Scientist: One tryptophan stands out in this site: it helps line the pocket where a leucine from the binder's third loop sits. The target is a DUF1569 domain-containing protein from Bacteroidota, and the binder is a nanobody. Here are both sequences, numbered sequentially along each chain.

Target: MESLFDPKGTQDIIERINKLQPTALSQWGKMTVGQMLEHCQGPLKVAFGEIQIKRGLMGLLFGKMAKKTLVSRRPFDHNLPTTKEFIVKHEPEFEKAKAELINSIARFSKGPSTIKNLKHPFFGHMTEKEWDTAQWKHLDHHLRQFGV

Starting nanobody: EVQLLESGGGLVQAGDSLRLSCAASGRTSSILAMGWFRQAPGKEREFVAAINLIDGGTYYADSVKGRFTISRDNAKNTVYLQMNSLKPEDTAIYYCAALVETVGLGTPDDDGFHYWGQGTQVTVSS

Computed backbone of the complex, before any changes:
């Protein structure tokens, strides 16, 4: 259920995305629904190797601890920061952003082989399960942000 | 949404001690680690010390190991940098920094930390 490598989990996430309307308002934060739909593509593109994340020296010191909070069962707090590579400053076209996100989710759901490199530049080694948990948790967070 | 305020800088003589403080405010429950960096004139900002606020682990640059100690208060809202046996080479603006939880799979910017203070000047004269 809480997995993008499970067809039921993927179906549930896509059904929630399909409930979004172009006029949906966030329950916290400042993103529009279109910006959220594009924003959510970033972490999937990292898994595919399509976005390069800058390597940080502090990953060696704190990456393992930060990974534990990332993949924990606890939902993310509201208004936590994200990397600048995921910030969307323009206004995406809703239907295009939605279709692109659904396509990216469908690609990731084909399985762990879609992950180009299990080692994350900051968080270090992540298992296939940890990658799956992080992706699902991120999507769940932003869908809740928009009431779905 | 985290603000950091440094204090304790000043002018001292070589061999003296100074203690810097960094008070965190705002959404402090999300802070995972805090640390100190410094920037001397004409040089890049460099790591000095950091503390893991979850397990208490401490980390030091080789240049300050044995002379500087990072610590925290019981509430984990304030960290300190005790600087002993100061040298002219320690002269710099000292910046407090905080690493917080993030949403998604990105990395922090700016030397691996999310929030930065304004800095406090430490000057060590011969």
């Amino acid at each position: 259920m809480e997995s993008l490598f499970d067809p039921k989990g993927t179906q549930d996430i896509i059904e929630r995305i399909n409930k979004l309307q172009p006029t949906a308002l966030s329950q916290w934060g400042k993103m529009t629904v279109g910006q959220m739909l594009e924003h959510c593509q970033g972490p999937l593109k990292v898994a595919f190797g399509e976005i390069q994340i800058k390597r940080g020296l502090m990953g060696l010191l704190f990456g393992k601890m930060a990974k534990k909070t990332l993949v924990s069962r606890r939902p993310f707090d509201h208004n936590l920061p994200t990397t600048k590579e995921f910030i969307v400053k323009h206004e995406p076209e809703f239907e295009k952003a939605k279709a692109e996100l659904i396509n990216s989710i469908a690609r990731f759901s084909k399985g762990p082989s879609t992950i180009k490199n299990l080692k994350h530049p900051f968080f270090g080694h992540m298992t296939e399960k940890e990658w799956d948990t992080a992706q699902w948790k991120h999507l769940d967070h932003h869908l809740r942000q928009f009431g779905v | 949404e985290v603000q950091l305020l440094e204090s304790g800088g000043g002018l001292v003589q070589a061999g003296d001690s100074l203690r810097l403080s960094c008070a965190a405010s705002g959404r402090t429950s999300s802070i995972l680690a805090m640390g100190w960096f410094r920037q001397a004139p004409g040089k890049e900002r460099e790591f000095v010390a950091a503390i893991n606020l979850i397990d208490g682990g401490t980390y030091y640059a080789d240049s300050v190991k044995g002379r500087f100690t990072i610590s925290r208060d019981n509430a984990k809202n304030t960290v300190y940098l005790q600087m002993n046996s100061l040298k002219p080479e320690d002269t710099a603006i000292y910046y407090c920094a905080a690493l917080v939880e993030t949403v998604g799979l990105g990395t922090p910017d700016d030397d691996g930390f999310h929030y930065w203070g304004q800095g406090t000047q430490v000057t060590v004269s011969s």

What holds them together?

Colleague: Every structure and binding effect we discuss is inferred by computation; none has been observed. In the model, binder Leu105, in CDR3, meets target Trp131 along with Pro43, His120, Phe123, Met126, Ala134 and Gln135. Elsewhere in CDR3, Glu101 pairs with target Arg74, and Val103 sits against Phe76, Leu80 and three histidines. CDR1 and CDR2 mostly cover a greasy patch around target Phe62 and Met65. The starting design is the first incumbent.

Scientist: Take Ala50→Pro + His114→Phe, one edit in CDR2 and one in CDR3. How does that pair fare?

Colleague: It is inferior by the score, so the incumbent stays. Ala50 rests on target Phe62 and His114 on Pro81; neither replacement has a contact the model can place reliably. Proline's rigidity may be part of the problem, but the pair can't be split.

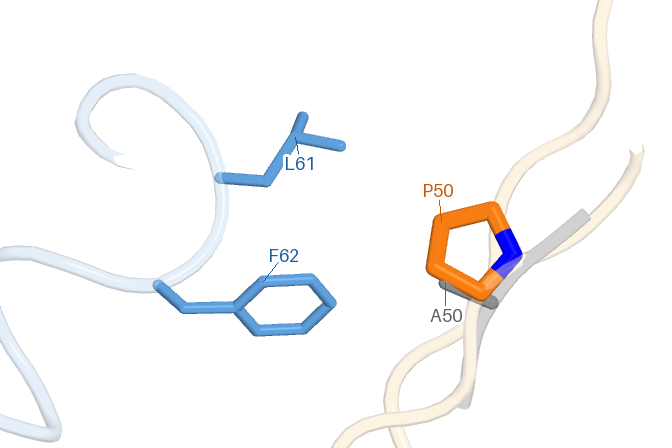
Ala50→Pro laid onto the earlier design's pose, with the old side chain in gray, the new one in orange, and target Leu61 and Phe62 in blue. Only one of the repeated predictions is pictured each time, with dashes for its possible hydrogen bonds; the text counts only contacts that most of the models share.

Scientist: Now CDR1 alone: Leu32→Pro?

Colleague: This candidate is expected to reduce affinity. Leu32 lies against target Met65 and Ala66, a nonpolar spot, while the position of Pro32 is uncertain. Proline offers less greasy surface than leucine, which is a plausible reason for the loss. Leu32 remains.

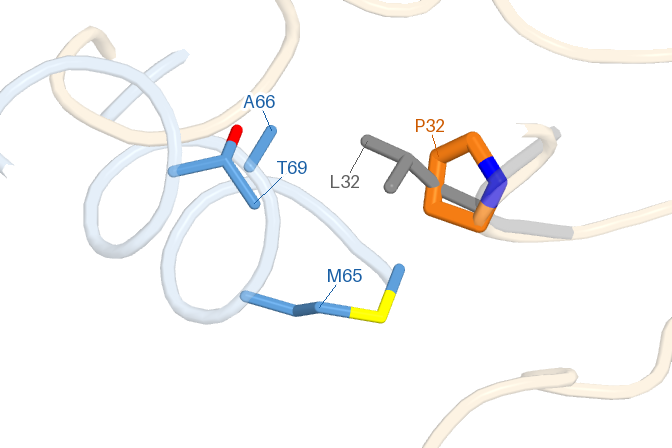
Leu32→Pro laid onto the earlier design's pose, near target Met65, Ala66 and Thr69.

Scientist: What about two CDR3 edits, Glu101→Ser + Leu105→Phe?

Colleague: By the score, the candidate is inferior to the incumbent. Glu101 touches Thr69 and Leu80 and forms a salt bridge with Arg74, though it also sits near the like charge of Asp77. Leu105 fills the tryptophan-lined pocket. Serine cannot keep the charge pairing, which may contribute, but nothing here separates its effect from that of phenylalanine. Both original residues stay.

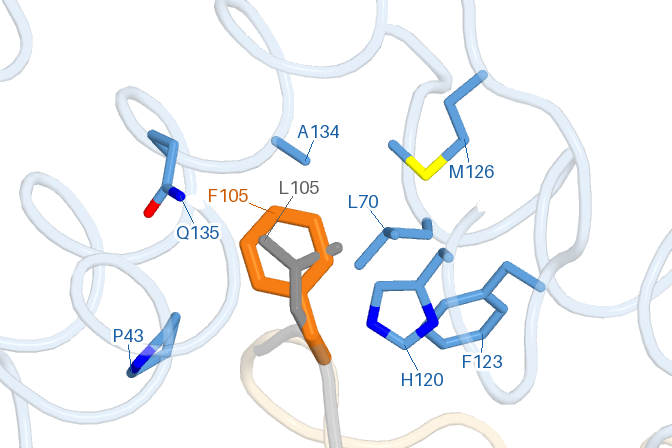
Leu105→Phe with target Pro43, Leu70, His120, Phe123, Met126, Ala134 and Gln135.

Scientist: Asn52→Thr + Asp109→His puts one edit in CDR2 and one in CDR3. Does it help?

Colleague: No, affinity is expected to fall. Asn52 contacts target Phe62 and Met65, whereas Asp109 is only marginally near Lys84. The new side chains aren't placed with confidence, so the contacts don't explain the result. The incumbent is unchanged.

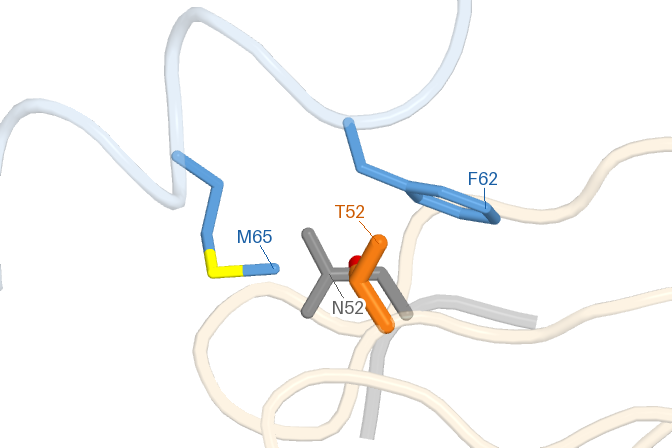
Asn52→Thr beside target Phe62 and Met65.

Scientist: Next is Thr107→Trp + Tyr115→Asp, both in CDR3.

Colleague: That candidate is also inferior by the score. Thr107 touches target Ile53 and Phe122, and its backbone hydrogen-bonds to Thr83. Tyr115 has only a slight contact with Pro81. Tryptophan is far bulkier than threonine and may not fit, yet the aspartate could be responsible instead. Neither edit is kept.

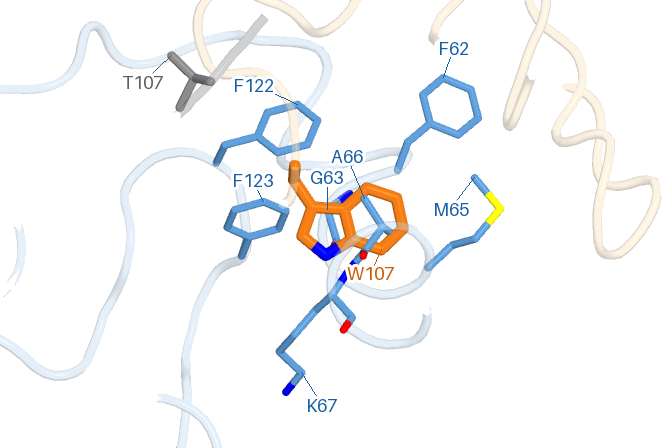
Thr107→Trp laid onto the earlier design's pose, with target Phe62, Gly63, Met65, Ala66, Lys67, Phe122 and Phe123.

Scientist: Glu101→Ile + Leu105→Tyr returns to the charged position and the pocket. What is predicted?

Colleague: A large drop: the candidate is far inferior by the score. Isoleucine gives up the negative charge that faces Arg74, and tyrosine brings a polar hydroxyl to a pocket that held leucine. Either could matter, and the model shows no dependable contacts for the pair. Glu101 and Leu105 stay.

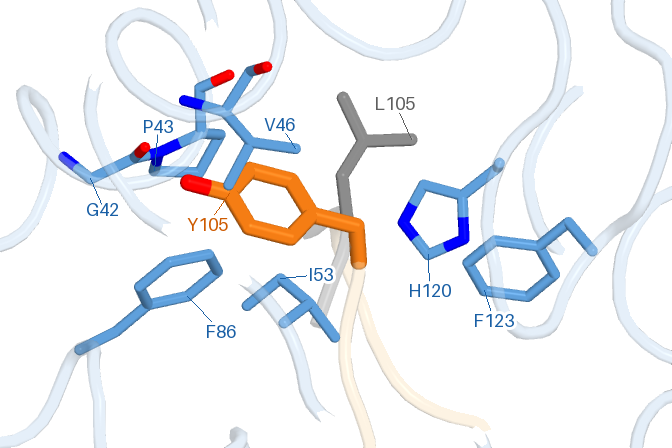
Leu105→Tyr laid onto the earlier design's pose, with target Gly42, Pro43, Val46, Ile53, Phe86, His120 and Phe123.

Scientist: And Tyr115→Asp by itself?

Colleague: On its own, it is still expected to reduce affinity. Tyr115 makes only slight contact with target Pro81, but replacing an aromatic ring with a charge suits that nonpolar neighbor poorly, which is a likely reason. It also means the earlier pair's loss can't be pinned on Trp107. Tyr115 stays.

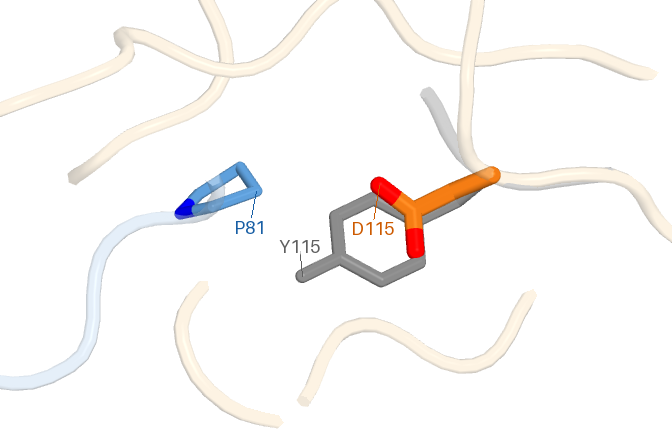
Tyr115→Asp laid onto the earlier design's pose, near target Pro81.

Scientist: Val103→Ile, in the middle of CDR3, is a small change in size. Does it register?

Colleague: It does: the candidate is superior by the score and becomes the incumbent. Val103 contacts Phe76, Leu80, His138, His141 and His142, with a backbone-to-backbone hydrogen bond to Pro81. Ile103 keeps all but His142 among those side-chain neighbors and adds Thr82, though the Pro81 hydrogen bond is no longer listed. Nearby, binder Thr102 now touches Phe123. The extra greasy bulk probably helps, despite the mixed contact changes.

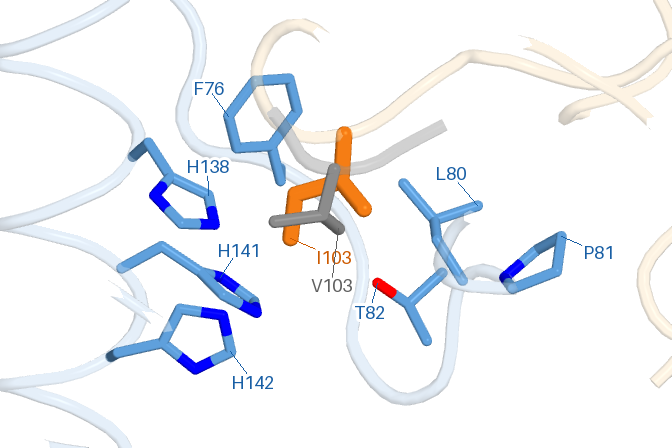
Val103→Ile with target Phe76, Leu80, Pro81, Thr82, His138, His141 and His142.

Scientist: With Ile103 in place, consider Thr102→Val + Thr107→Ser.

Colleague: The pair is expected to enhance affinity, and both edits are carried forward. Thr102 touches Phe123; Val102 reaches Phe122 as well. Ser107 keeps its backbone hydrogen bond to Thr83 and its contact with Phe122 but loses Ile53. Valine's less polar side chain should suit the two phenylalanines, although this comparison doesn't divide the gain between the edits.

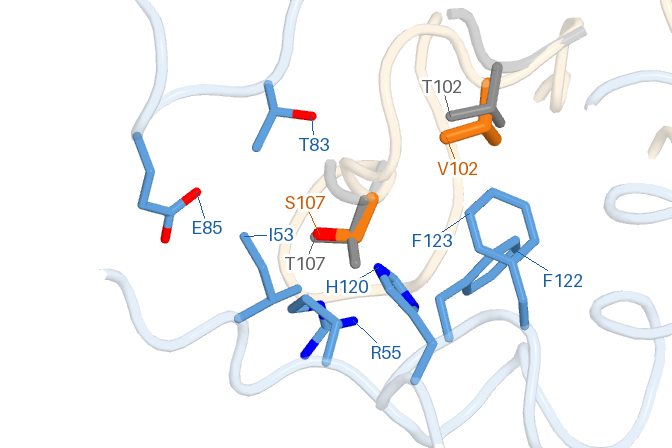
Thr102→Val and Thr107→Ser with target Ile53, Arg55, Thr83, Glu85, His120, Phe122 and Phe123.

Scientist: On that incumbent, what does Leu32→Tyr + Glu101→Asp do?

Colleague: It is expected to reduce affinity greatly. Leu32 still covers Met65 and Ala66. Glu101 contacts Thr69 and Leu80 near the like charge of Asp77; its salt bridge with Arg74 isn't listed in this incumbent's model. Aspartate keeps the charge but is shorter, so reach may matter, as may the larger, more polar Tyr32. Their shares are unknown, and neither is adopted.

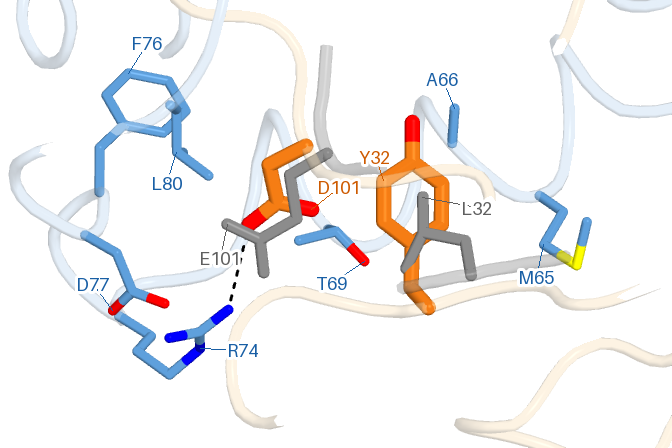
Leu32→Tyr and Glu101→Asp with target Met65, Ala66, Thr69, Arg74, Phe76, Asp77 and Leu80.

Scientist: Tyr59→Gly + Asp110→Gly strips two side chains, one in CDR2 and one in CDR3. What follows?

Colleague: The candidate is far inferior by the score. Tyr59 lies on target Leu61 and Phe62, and Asp110 forms a salt bridge with Lys84. Glycine has no side chain to replace either interaction, which probably explains much of the loss, but not which edit costs more. The incumbent holds.

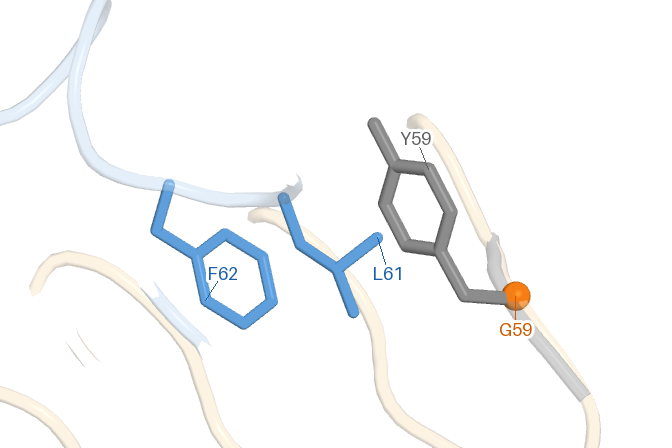
Tyr59→Gly laid onto the earlier design's pose, beside target Leu61 and Phe62.

Scientist: Asn52→Trp changes CDR2 alone. Is the larger ring useful?

Colleague: Not by the score, which places it below the incumbent. Trp52 keeps Phe62 and Met65 and even adds Ala66. Meanwhile, binder Leu32 and Ile54 lose their contacts with Met65, and Leu99 loses Phe122. The bulky ring may be displacing its neighbors. Asn52 stays.

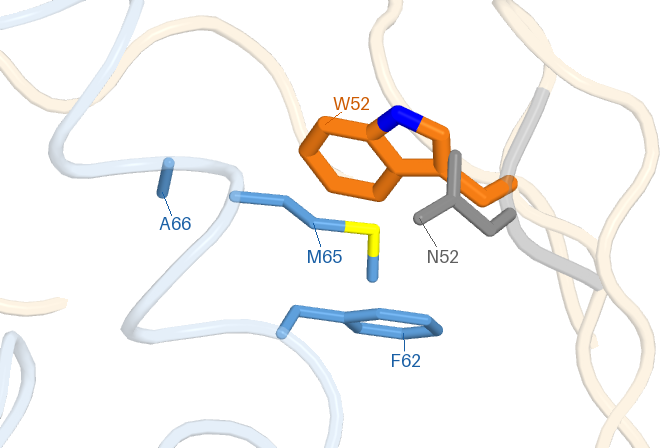
Asn52→Trp with target Phe62, Met65 and Ala66.

Scientist: Then Leu99→Tyr + Asp109→Thr, both in CDR3?

Colleague: Affinity is expected to drop sharply. Leu99 bridges target Phe62 and Phe122, while Asp109 has no steady target contact. That makes the larger, more polar Tyr99 the likelier culprit, though it is never tested apart from Thr109. Both edits are dropped.

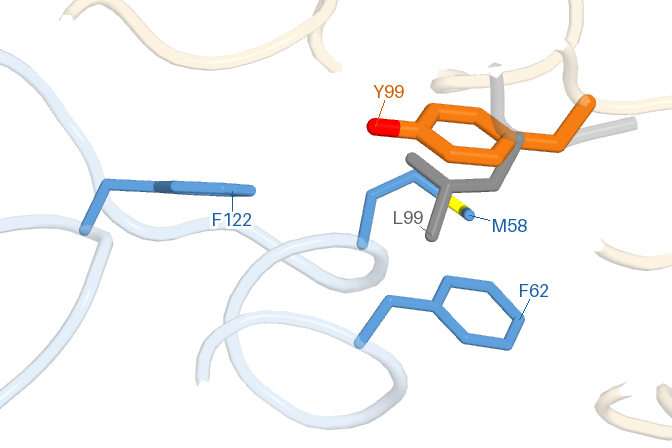
Leu99→Tyr with target Met58, Phe62 and Phe122.

Scientist: Ser107→Thr restores the original residue at that position while Val102 stays. What changes?

Colleague: The reversal is inferior by the score, so Ser107 is retained. Thr107 regains Ile53 and keeps Phe122 and the backbone hydrogen bond to Thr83, while Leu105 gains Phe123. Against that, Leu99 and Val102 both lose Phe122. Serine's smaller size may leave them better placed. With Val102 present, then, serine itself is favored over threonine.

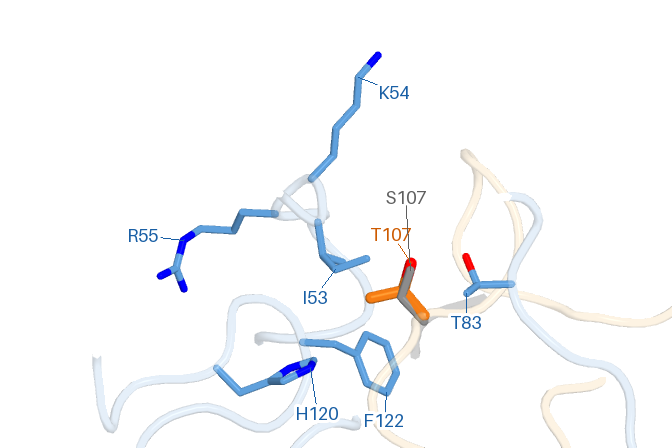
Ser107→Thr with target Ile53, Lys54, Arg55, Thr83, His120 and Phe122.

Scientist: In CDR1, what about Ser29→Arg + Ile31→Arg?

Colleague: The pair is superior by the score and becomes the incumbent. Ser29 gives up a hydrogen bond to Asp77, and Arg29 merely grazes Arg74; residue 31 has no steady contact before or after. The visible gain is at unchanged Arg27, which now forms a salt bridge with Asp77, hydrogen-bonds to the backbone of Asn79 and touches Leu80. That shift may explain the improvement, but the two edits' shares remain unresolved.

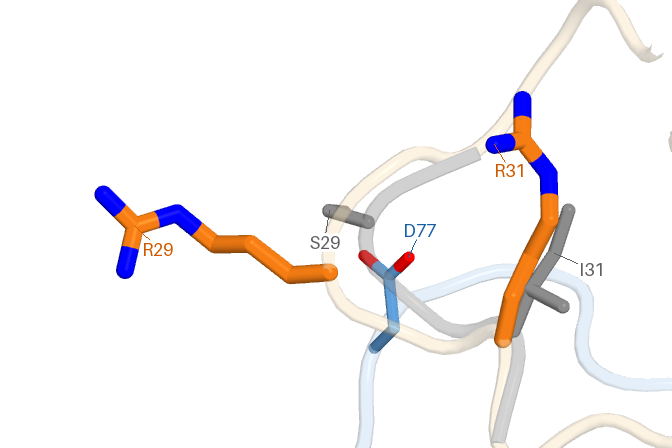
Ser29→Arg and Ile31→Arg with target Asp77.

Scientist: With both arginines kept, how does Ala33→Ile + Gly106→Ile compare?

Colleague: It is far inferior by the score. Ala33 rests on target Phe62, and Gly106 is slightly in touch with Ile53, Thr83, Phe86, His120, Phe122 and Phe123. Isoleucine is much larger than either original residue, so crowding is a reasonable inference, with no way to apportion it. Ala33 and Gly106 stay.

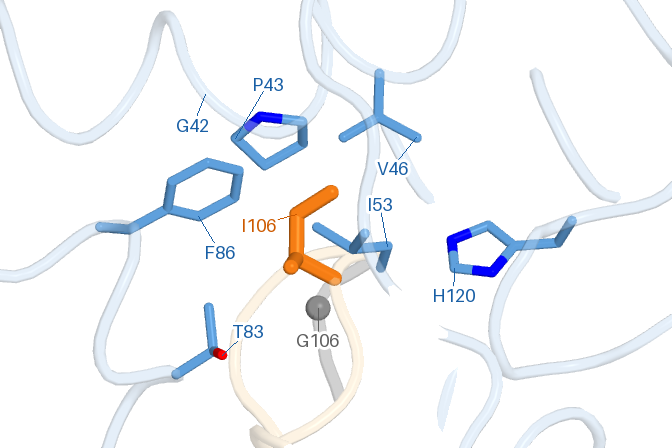
Gly106→Ile with target Gly42, Pro43, Val46, Ile53, Thr83, Phe86 and His120.

Scientist: Which design stands at the end?

Colleague: The overall best carries Ser29→Arg + Ile31→Arg + Thr102→Val + Val103→Ile + Thr107→Ser. It is far superior to the start by the score, with moderate confidence in its modelled interface.

Final nanobody: EVQLLESGGGLVQAGDSLRLSCAASGRTRSRLAMGWFRQAPGKEREFVAAINLIDGGTYYADSVKGRFTISRDNAKNTVYLQMNSLKPEDTAIYYCAALVEVIGLGSPDDDGFHYWGQGTQVTVSS

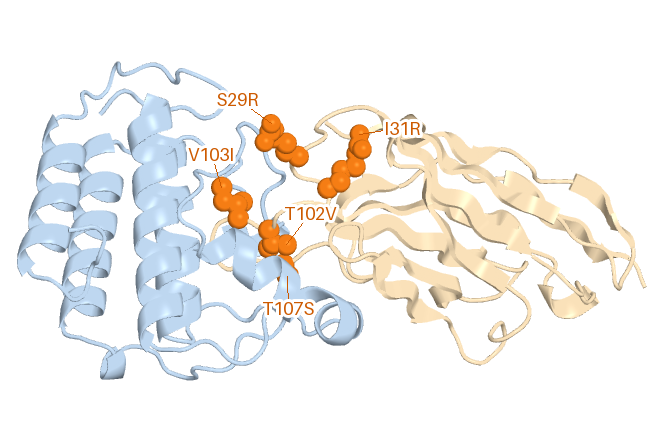
The whole final complex, with the target in pale blue, the binder in pale orange, and side chains that differ from the start as orange spheres.

Scientist: So what does this target want from a binder?

Colleague: The predictions favor a greasy CDR3 core. Ile103 is preferred to valine against Phe76, Leu80 and the histidines. Leu105 suits the Trp131 pocket; phenylalanine and tyrosine both came with losses, though always alongside a change at 101. Ser107 beats threonine when Val102 is present, while Val102's own contribution is unproven.

Around Phe62 and Met65, keep Leu32, Ala33, Ala50, Asn52, Tyr59 and Leu99. Proline at 32 and tryptophan at 52 each lose alone; the evidence at the others comes only from pairs. Keep Tyr115 near Pro81, since aspartate loses there even by itself.

For charge, the model favors Arg27 facing Asp77, Glu101 near Arg74 and Asp110 near Lys84. Serine, isoleucine and aspartate at 101 all appear in losing pairs, so that preference is suggestive rather than isolated.

Avoid added bulk where the fit looks close, as at 52 and perhaps 33 and 106, and avoid trading a nonpolar contact for a charge. Modest changes in size can help, but a new contact alone is no guarantee: Trp52 and Thr107 each gain one and still rank lower.